# Nanobody Mutations at a Helical Face of a Bacterial Nucleotidyltransferase

The starting design was a 125-residue nanobody that sat against a largely helical surface of its target, a bacterial nucleotidyltransferase. All structures and binding outcomes described here were computed, not measured.

Target sequence: MRRDARAYLWDIQQAADAIMRFLDGFDPTTFAENELVYSAVERKFEIIGEALGQLAKVDPDLALRVPDMRDIIAFRNVLIHGYAGIEHRRVWDIAQSALPGLRTVVAELLGDLGR

Starting nanobody, numbered sequentially rather than by an antibody scheme: QVQLVESGGGLVQTGGSLRLSCAASGRTFSIKRMGWFRQAPGKEREFVSSISLLFGTPFYANSVKGRFTISRDNAKNTVYLQMNSLKAEDTAVYYCAAWVRSVRDPDDVGTVDYWGQGTQVTVSS

Predicted starting complex, target first:
Amino acid sequence: MRRDARAYLWDIQQAADAIMRFLDGFDPTTFAENELVYSAVERKFEIIGEALGQLAKVDPDLALRVPDMRDIIAFRNVLIHGYAGIEHRRVWDIAQSALPGLRTVVAELLGDLGR
Amino acid sequence: QVQLVESGGGLVQTGGSLRLSCAASGRTFSIKRMGWFRQAPGKEREFVSSISLLFGTPFYANSVKGRFTISRDNAKNTVYLQMNSLKAEDTAVYYCAAWVRSVRDPDDVGTVDYWGQGTQVTVSS
């Protein structure tokens, strides 16, 4: 049980860190114009949402400590189904606005579990 | 300080459609989520729908899923509720809601920071 929670948090951390690397050197305009990069970033957000959804199933109290948890999980569904009017610029805005807080909390939770 | 003004309510026949609007003013930069609750006479105020301004992710009560669509125009600080296939049980006062903080349960009436005055929707056969 605790090992599963750590694995999901690790997956979230690795995906979030990858997004930060993928976005290096871009701005919202160049990001939205680069299909390879925004496809990679969107895939990482899908991984984050899936891992967080699994964390919520195995340890709901721990998952609720993640800021914007329900929106992050729901965002995965938007990306997979392709139905929303989600623009690639919105993906950029989510990365800039939500990712730092997510990374901080996930690092804290991983530290707590390693003790 | 956030002020919310609803419009678009009215009388409509079963199976009909209405579009509600809620315009936000004041400290609109602080708003993180907007949505709709409704209250029928003698009943508790219940969640209808909400949308995150950042993620654009909509949430719906089960009773309206597939019939109602929430959307937002960020430039106008306005949210819309498109209500299709209306039923008699949709009759209620509809209230716009705003959250200026992150919330765990966006469907919990107790977490709402600001309310509008409400707009009446009446569905008749």
């Amino acid at each position: 049980m605790r090992r599963d929670a750590r694995a999901y948090l690790w997956d979230i951390q690795q995906a979030a860190d990858a997004i930060m690397r993928f976005l290096d050197g871009f701005d919202p305009t160049t990001f939205a114009e680069n299909e390879l990069v925004y496809s990679a970033v969107e895939r990482k957000f899908e991984i984050i949402g899936e891992a967080l959804g699994q964390l919520a199933k195995v340890d709901p109290d721990l998952a609720l400590r993640v800021p914007d948890m329900r929106d992050i999980i729901a965002f995965r569904n938007v990306l997979i189904h392709g139905y929303a009017g989600i623009e690639h610029r919105r993906v950029w805005d989510i990365a800039q606005s939500a990712l730092p807080g997510l990374r901080t909390v996930v690092a804290e939770l991983l530290g707590d579990l390693g003790r | 300080q956030v002020q919310l003004v609803e419009s678009g309510g009215g009388l409509v026949q079963t199976g009909g459609s209405l579009r509600l609007s809620c315009a936000a003013s004041g400290r609109t930069f602080s708003i993180k989520r907007m949505g709709w609750f409704r209250q029928a006479p003698g009943k508790e105020r219940e969640f209808v729908s909400s949308i995150s301004l950042l993620f654009g992710t909509p949430f719906y009560a089960n009773s309206v899923k597939g019939r109602f669509t929430i959307s937002r125009d960020n430039a106008k600080n306005t949210v819309y509720l498109q209500m299709n296939s209306l039923k008699a049980e949709d009759t209620a006062v509809y209230y716009c809601a705003a959250w200026v903080r992150s919330v765990r349960d966006p469907d919990d009436v107790g977490t709402v920071d600001y309310w509008g005055q409400g707009t009446q929707v009446t569905v008749s056969s």

The binder's CDR2 supplied most of the packing. Its Phe55 lay among target Asp68, Asp71, Ile72, Phe75 and Ile94, with binder Leu54, Thr57 and Phe59 covering the adjoining surface. Arg33 in CDR1 formed a salt bridge with target Asp71, while Asp105 and Asp107 in CDR3 paired with target Arg70.

## Gly56Tyr

The short version for Gly56Tyr: likely no change in binding. Glycine had only grazed target Arg90, whereas tyrosine rested against it. Aromatic rings often pair well with arginine, but this contact brought no evident gain, and the starting design remained the running best.

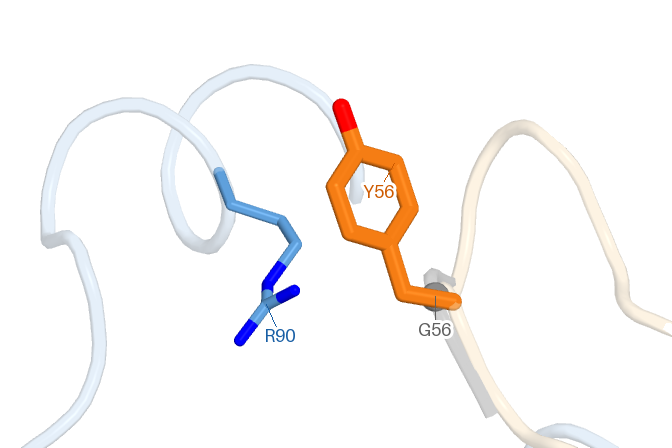
Gly56Tyr beside target Arg90, with the old residue in gray, the new side chain in orange and the target in blue. Each close-up shows one of several predicted models, with close polar atoms joined by dashes; a bond that most other predictions lack is treated as absent in the text.

## Phe55Arg

According to the prediction, Phe55Arg made the binder far worse at holding the target. The candidate could no longer be placed reliably. Although target Asp68 and Asp71 might have welcomed a positive charge, the phenyl ring had also covered target Ile72, Phe75 and Ile94, a nonpolar patch that probably suited arginine poorly.

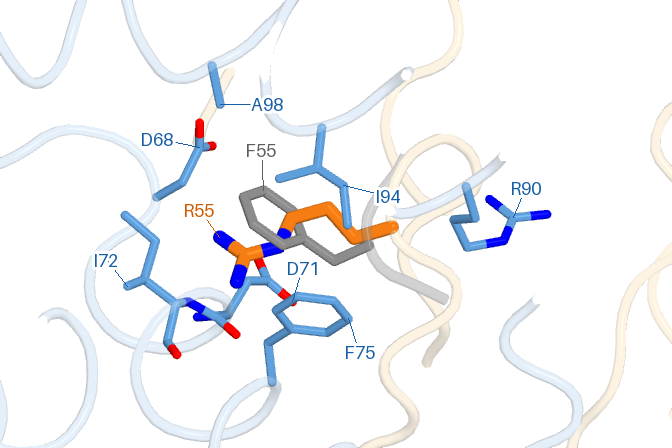
Phe55Arg overlaid on the earlier pose, near target Asp68, Asp71, Ile72, Phe75 and Ile94.

## Phe55His

Due to Phe55His, the modelled interaction was severely undermined. No dependable binding position emerged, even though histidine kept a ring. Being smaller and more polar than phenylalanine, it presumably covered the same nonpolar patch less well.

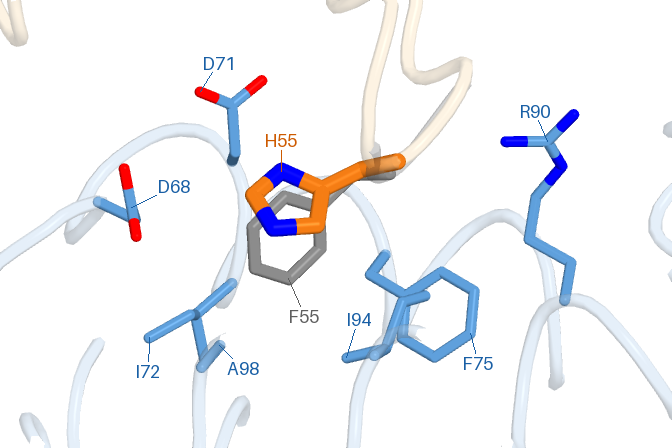
Phe55His overlaid on the earlier pose, near target Ile72, Phe75 and Ile94.

## Asp107His

What Asp107His did to predicted binding was weaken it. Aspartate had formed a salt bridge with target Arg70, whereas histidine, which is usually neutral, found no lasting partner. The negative charge appeared useful even with binder Asp105 nearby, and it was retained.

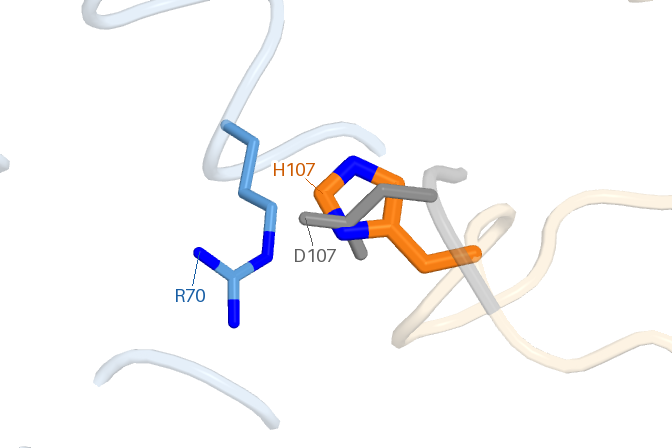
Asp107His beside target Arg70.

## Pro58Thr

The Pro58Thr candidate was expected to bind the target more tightly than the running best. Neither residue touched the target consistently, so contacts did not explain the gain. Removing proline's backbone constraint may have helped the flanking binder residues Thr57 and Phe59 settle. The mutation was carried forward.

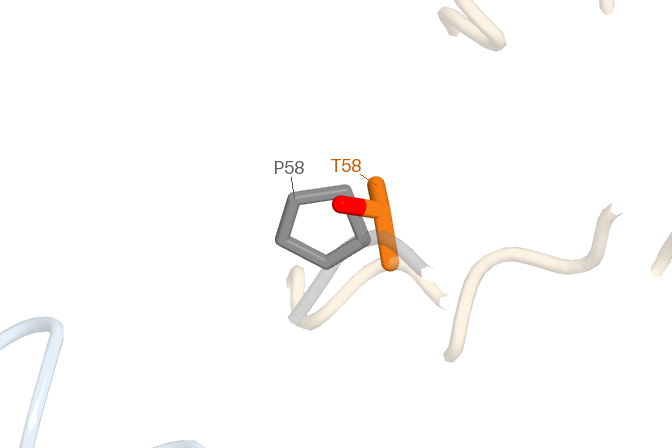
Pro58Thr, with no target residue near enough to be drawn.

## Phe59Lys

The thing to know about Phe59Lys was that it greatly weakened the computed interaction. The ring had lain against target Arg70, Asp71 and Ala74, but lysine held none of them, despite its charge being opposite to that of Asp71. Binder Asp107 also lost its salt bridge to target Arg70, although binder Arg104 gained a backbone hydrogen bond to that residue. The broad ring may have both covered the helix and steadied the target's arginine.

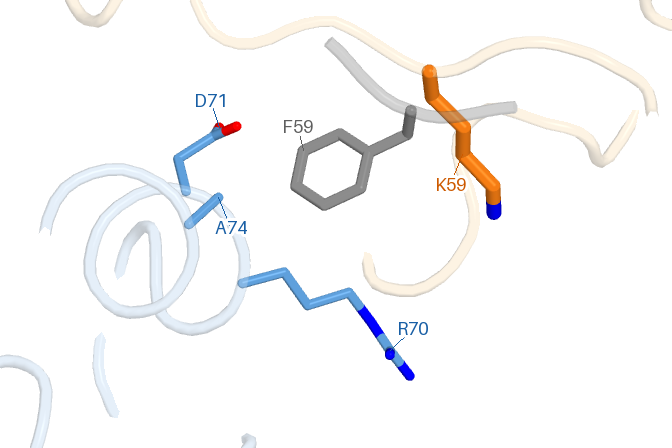
Phe59Lys beside target Arg70, Asp71 and Ala74.

## Thr57Gly

The short version for Thr57Gly: likely much worse binding. Threonine had hydrogen-bonded to target Asp71 and packed against Ala74 and Phe75, a mixed setting suited to its hydroxyl and methyl groups. Glycine merely brushed target Ala74 and Val78. Binder Leu54 also lost its packing with target Ser97, as did binder Phe59 with target Asp71, suggesting that threonine helped seat the whole loop.

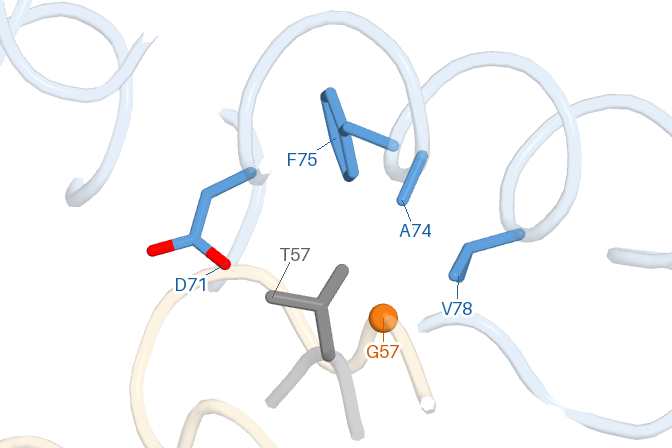
Thr57Gly beside target Asp71, Ala74, Phe75 and Val78.

## Ser52Lys and Arg104Val

According to the prediction, Ser52Lys with Arg104Val left the binder much less able to hold the target. Serine had lightly touched target Asp71, and arginine had leaned on target Leu64. The candidate had no credible bound arrangement. Crowding by lysine or lost CDR3 packing could have been responsible, but the two mutations were not separated.

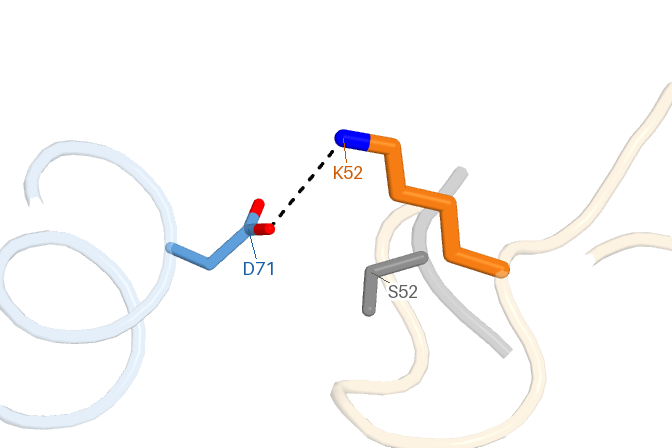
Ser52Lys beside target Asp71.

## Phe55Tyr and Arg104Pro

Due to Phe55Tyr and Arg104Pro together, the predicted interaction was reinforced. Tyrosine preserved the ring's packing with target Asp68, Asp71, Ile72, Phe75 and Ile94. Proline kept the contact with target Leu64 and added a hydrogen bond between its backbone and that of target Arg70, while binder Val103 made a similar bond with target Asp68.

Proline may have stiffened CDR3 in a shape suited to backbone pairing, though neither mutation could be credited alone. Both joined Pro58Thr in the running best.

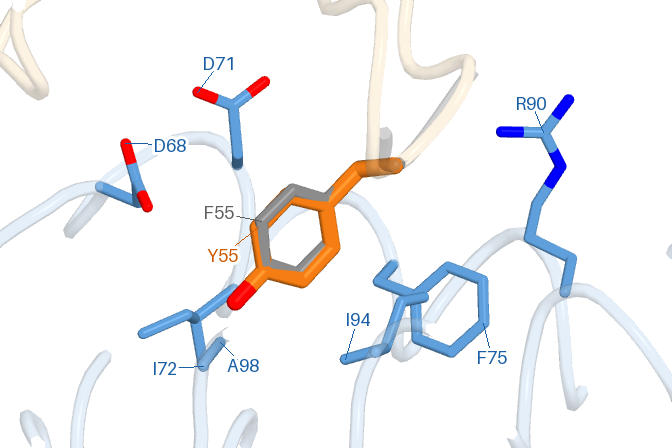
Phe55Tyr among target Asp68, Asp71, Ile72, Phe75 and Ile94.

## Arg33Asn and Tyr55Arg

What Arg33Asn and Tyr55Arg did to computed binding was weaken it sharply. The pair removed both the charge that bridged to target Asp71 and the ring over the nonpolar patch, leaving the binder's placement uncertain. Given the earlier Phe55Arg result, the new arginine might have sufficed, so the cost of Arg33Asn remained unknown.

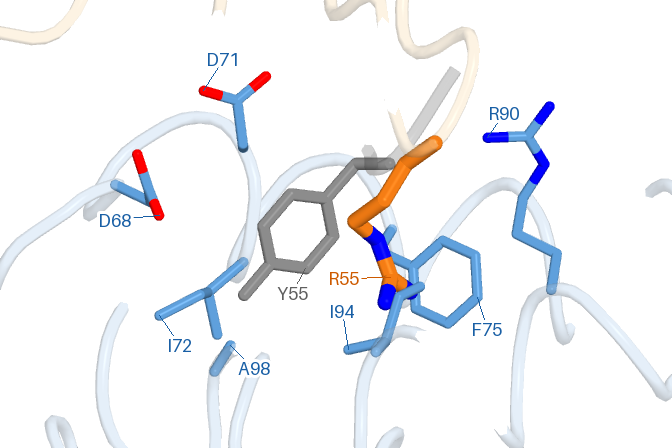
Tyr55Arg overlaid on the earlier pose, near target Asp71, Ile72, Phe75 and Ile94.

## Tyr55Lys

The Tyr55Lys candidate was expected to bind far less tightly than the running best. With the ring's packing gone, no trustworthy complex was obtained. Lysine echoed arginine, suggesting that nonpolar coverage mattered more here than a charge complementary to the target's aspartates.

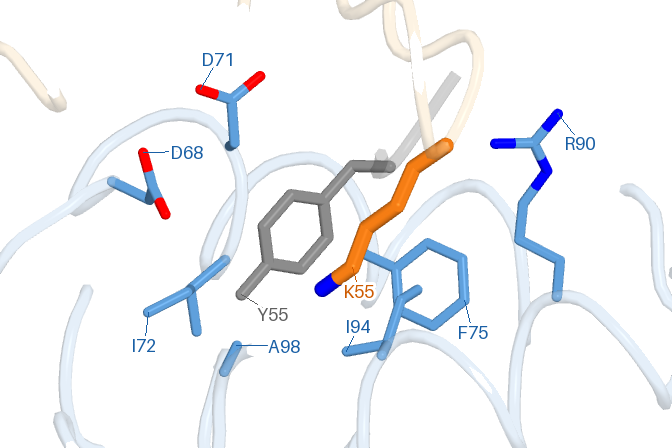
Tyr55Lys overlaid on the earlier pose, near target Asp68, Asp71, Ile72, Phe75 and Ile94.

## Ser52Thr

The thing to know about Ser52Thr was that it severely weakened the predicted interaction. Serine's faint contact with target Asp71 offered little explanation, and the candidate could not be positioned with confidence. Threonine branches immediately beside the backbone, so its extra methyl group may have distorted or crowded CDR2.

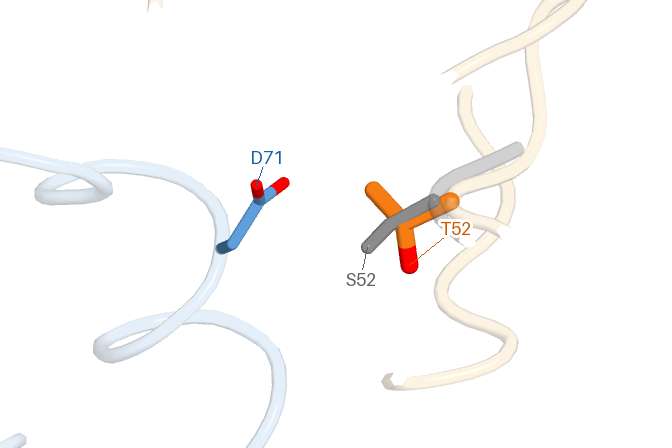
Ser52Thr beside target Asp71.

## Pro106Phe

The short version for Pro106Phe: likely better binding. Both residues lay against target Arg70, but phenylalanine offered a broader face and possibly a cation–π interaction.

The surrounding contacts also shifted. Binder Leu53 gained a backbone hydrogen bond to target Arg90, and binder Pro104 still hydrogen-bonded to target Arg70, though no longer backbone to backbone. Binder Val103 lost its bond to target Asp68, and binder Asp105 its salt bridge to target Arg70. Despite those losses, this candidate became the running best.

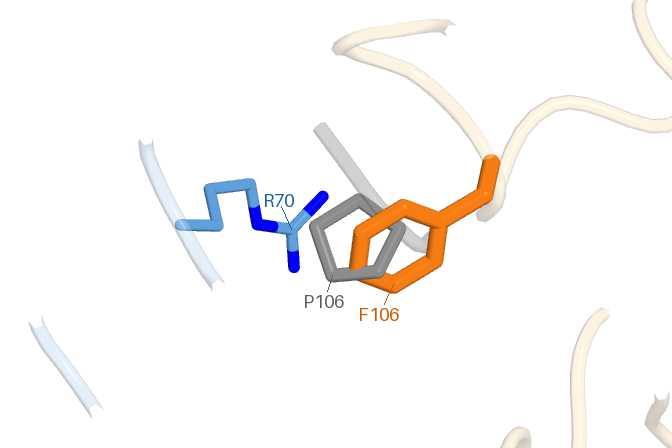
Pro106Phe beside target Arg70.

## Thr57Arg

According to the prediction, Thr57Arg made the binder far poorer at holding the target. Arginine could in principle have paired with target Asp71, but no convincing bound position was found. It was probably too long for the space threonine occupied against target Ala74 and Phe75, just as glycine had seemed too small.

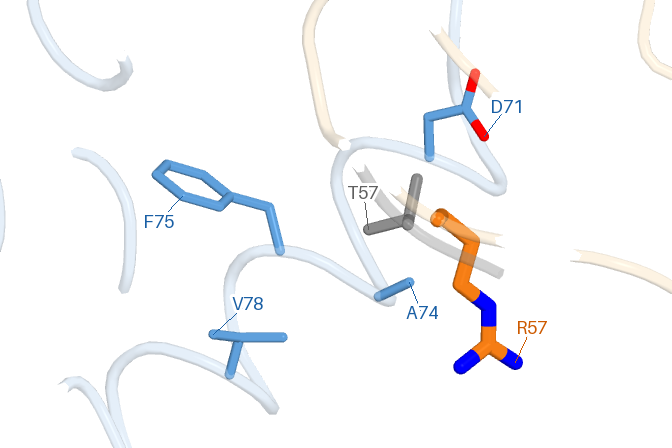
Thr57Arg beside target Asp71, Ala74, Phe75 and Val78.

## Ser52Asn

With Ser52Asn, the modelled strength of the interaction was essentially undisturbed. Asparagine turned serine's light touch on target Asp71 into packing and a hydrogen bond, and binder Thr57 gained packing there too. However, binder Leu53 lost its backbone bond to target Arg90, perhaps offsetting the gains. Tolerance of asparagine suggested that threonine's difficulty had been shape more than size. The running best kept serine.

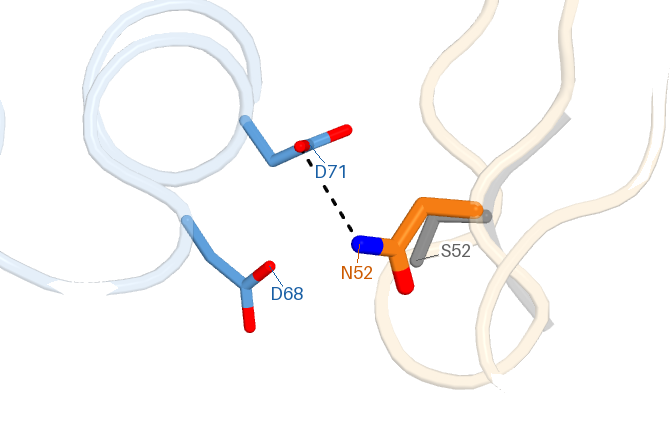
Ser52Asn beside target Asp68 and Asp71.

## Arg33Val and Leu54Ile

What Arg33Val and Leu54Ile did to predicted binding was weaken it greatly. Valine lost the salt bridge to target Asp71. Leucine had made a backbone hydrogen bond to target Arg90 and packed against Asp93, Ile94 and Ser97, whereas isoleucine only skimmed target Arg90, Ile94 and Ser97. Binder Leu53 lost its bond to target Arg90 as well.

A new hydrogen bond from binder Tyr55 to target Asp68 and packing of binder Ser102 against target Pro67 did not compensate. Either mutation might have dominated the loss, and neither was kept.

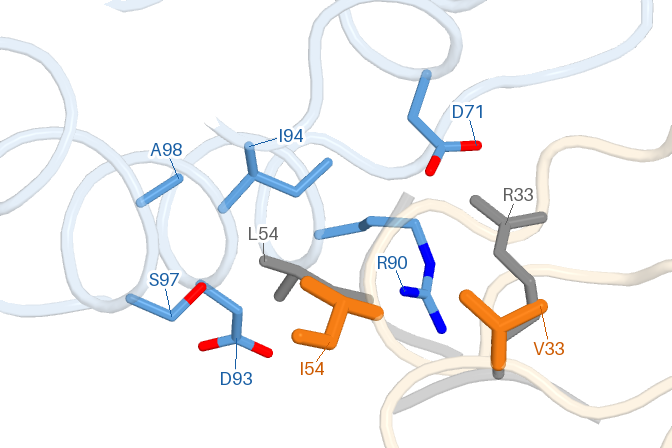
Arg33Val and Leu54Ile with target Asp71, Arg90, Asp93, Ile94 and Ser97.

## The resulting design

The best design overall carried Phe55Tyr, Pro58Thr, Arg104Pro and Pro106Phe. It was predicted to bind far better than the starting nanobody, through a confidently modelled interface.

Final sequence: QVQLVESGGGLVQTGGSLRLSCAASGRTFSIKRMGWFRQAPGKEREFVSSISLLYGTTFYANSVKGRFTISRDNAKNTVYLQMNSLKAEDTAVYYCAAWVRSVPDFDDVGTVDYWGQGTQVTVSS

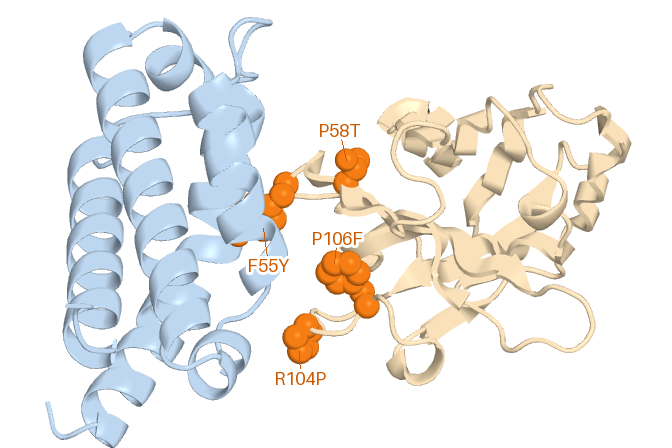
The final complex, with the target pale blue, the binder pale orange and the mutated side chains as orange spheres.

## What the target wanted

In the binder's CDR2, the predictions favored phenylalanine or tyrosine at 55 over target Ile72, Phe75 and Ile94, a compact threonine at 57 bonded to target Asp71, and phenylalanine at 59 across target Arg70, Asp71 and Ala74. Threonine was preferred to proline at 58, and serine or asparagine suited 52. Binder Arg33, paired with target Asp71, and binder Leu54, beside target Ile94, also seemed worth keeping, although neither was mutated alone.

In CDR3, the favored arrangement surrounded target Arg70 with an aromatic ring at 106, a negative charge at 107 and a backbone hydrogen bond at 104, where proline was tested only alongside Phe55Tyr.

The predictions argued against placing long cationic side chains at binder positions 55, 57 or 59, despite the nearby target aspartates. They also disfavored histidine at 55 or 107, glycine at 57 and threonine at 52. Across CDR2, fitting the target's shape and nonpolar surface appeared to matter more than adding opposite charge.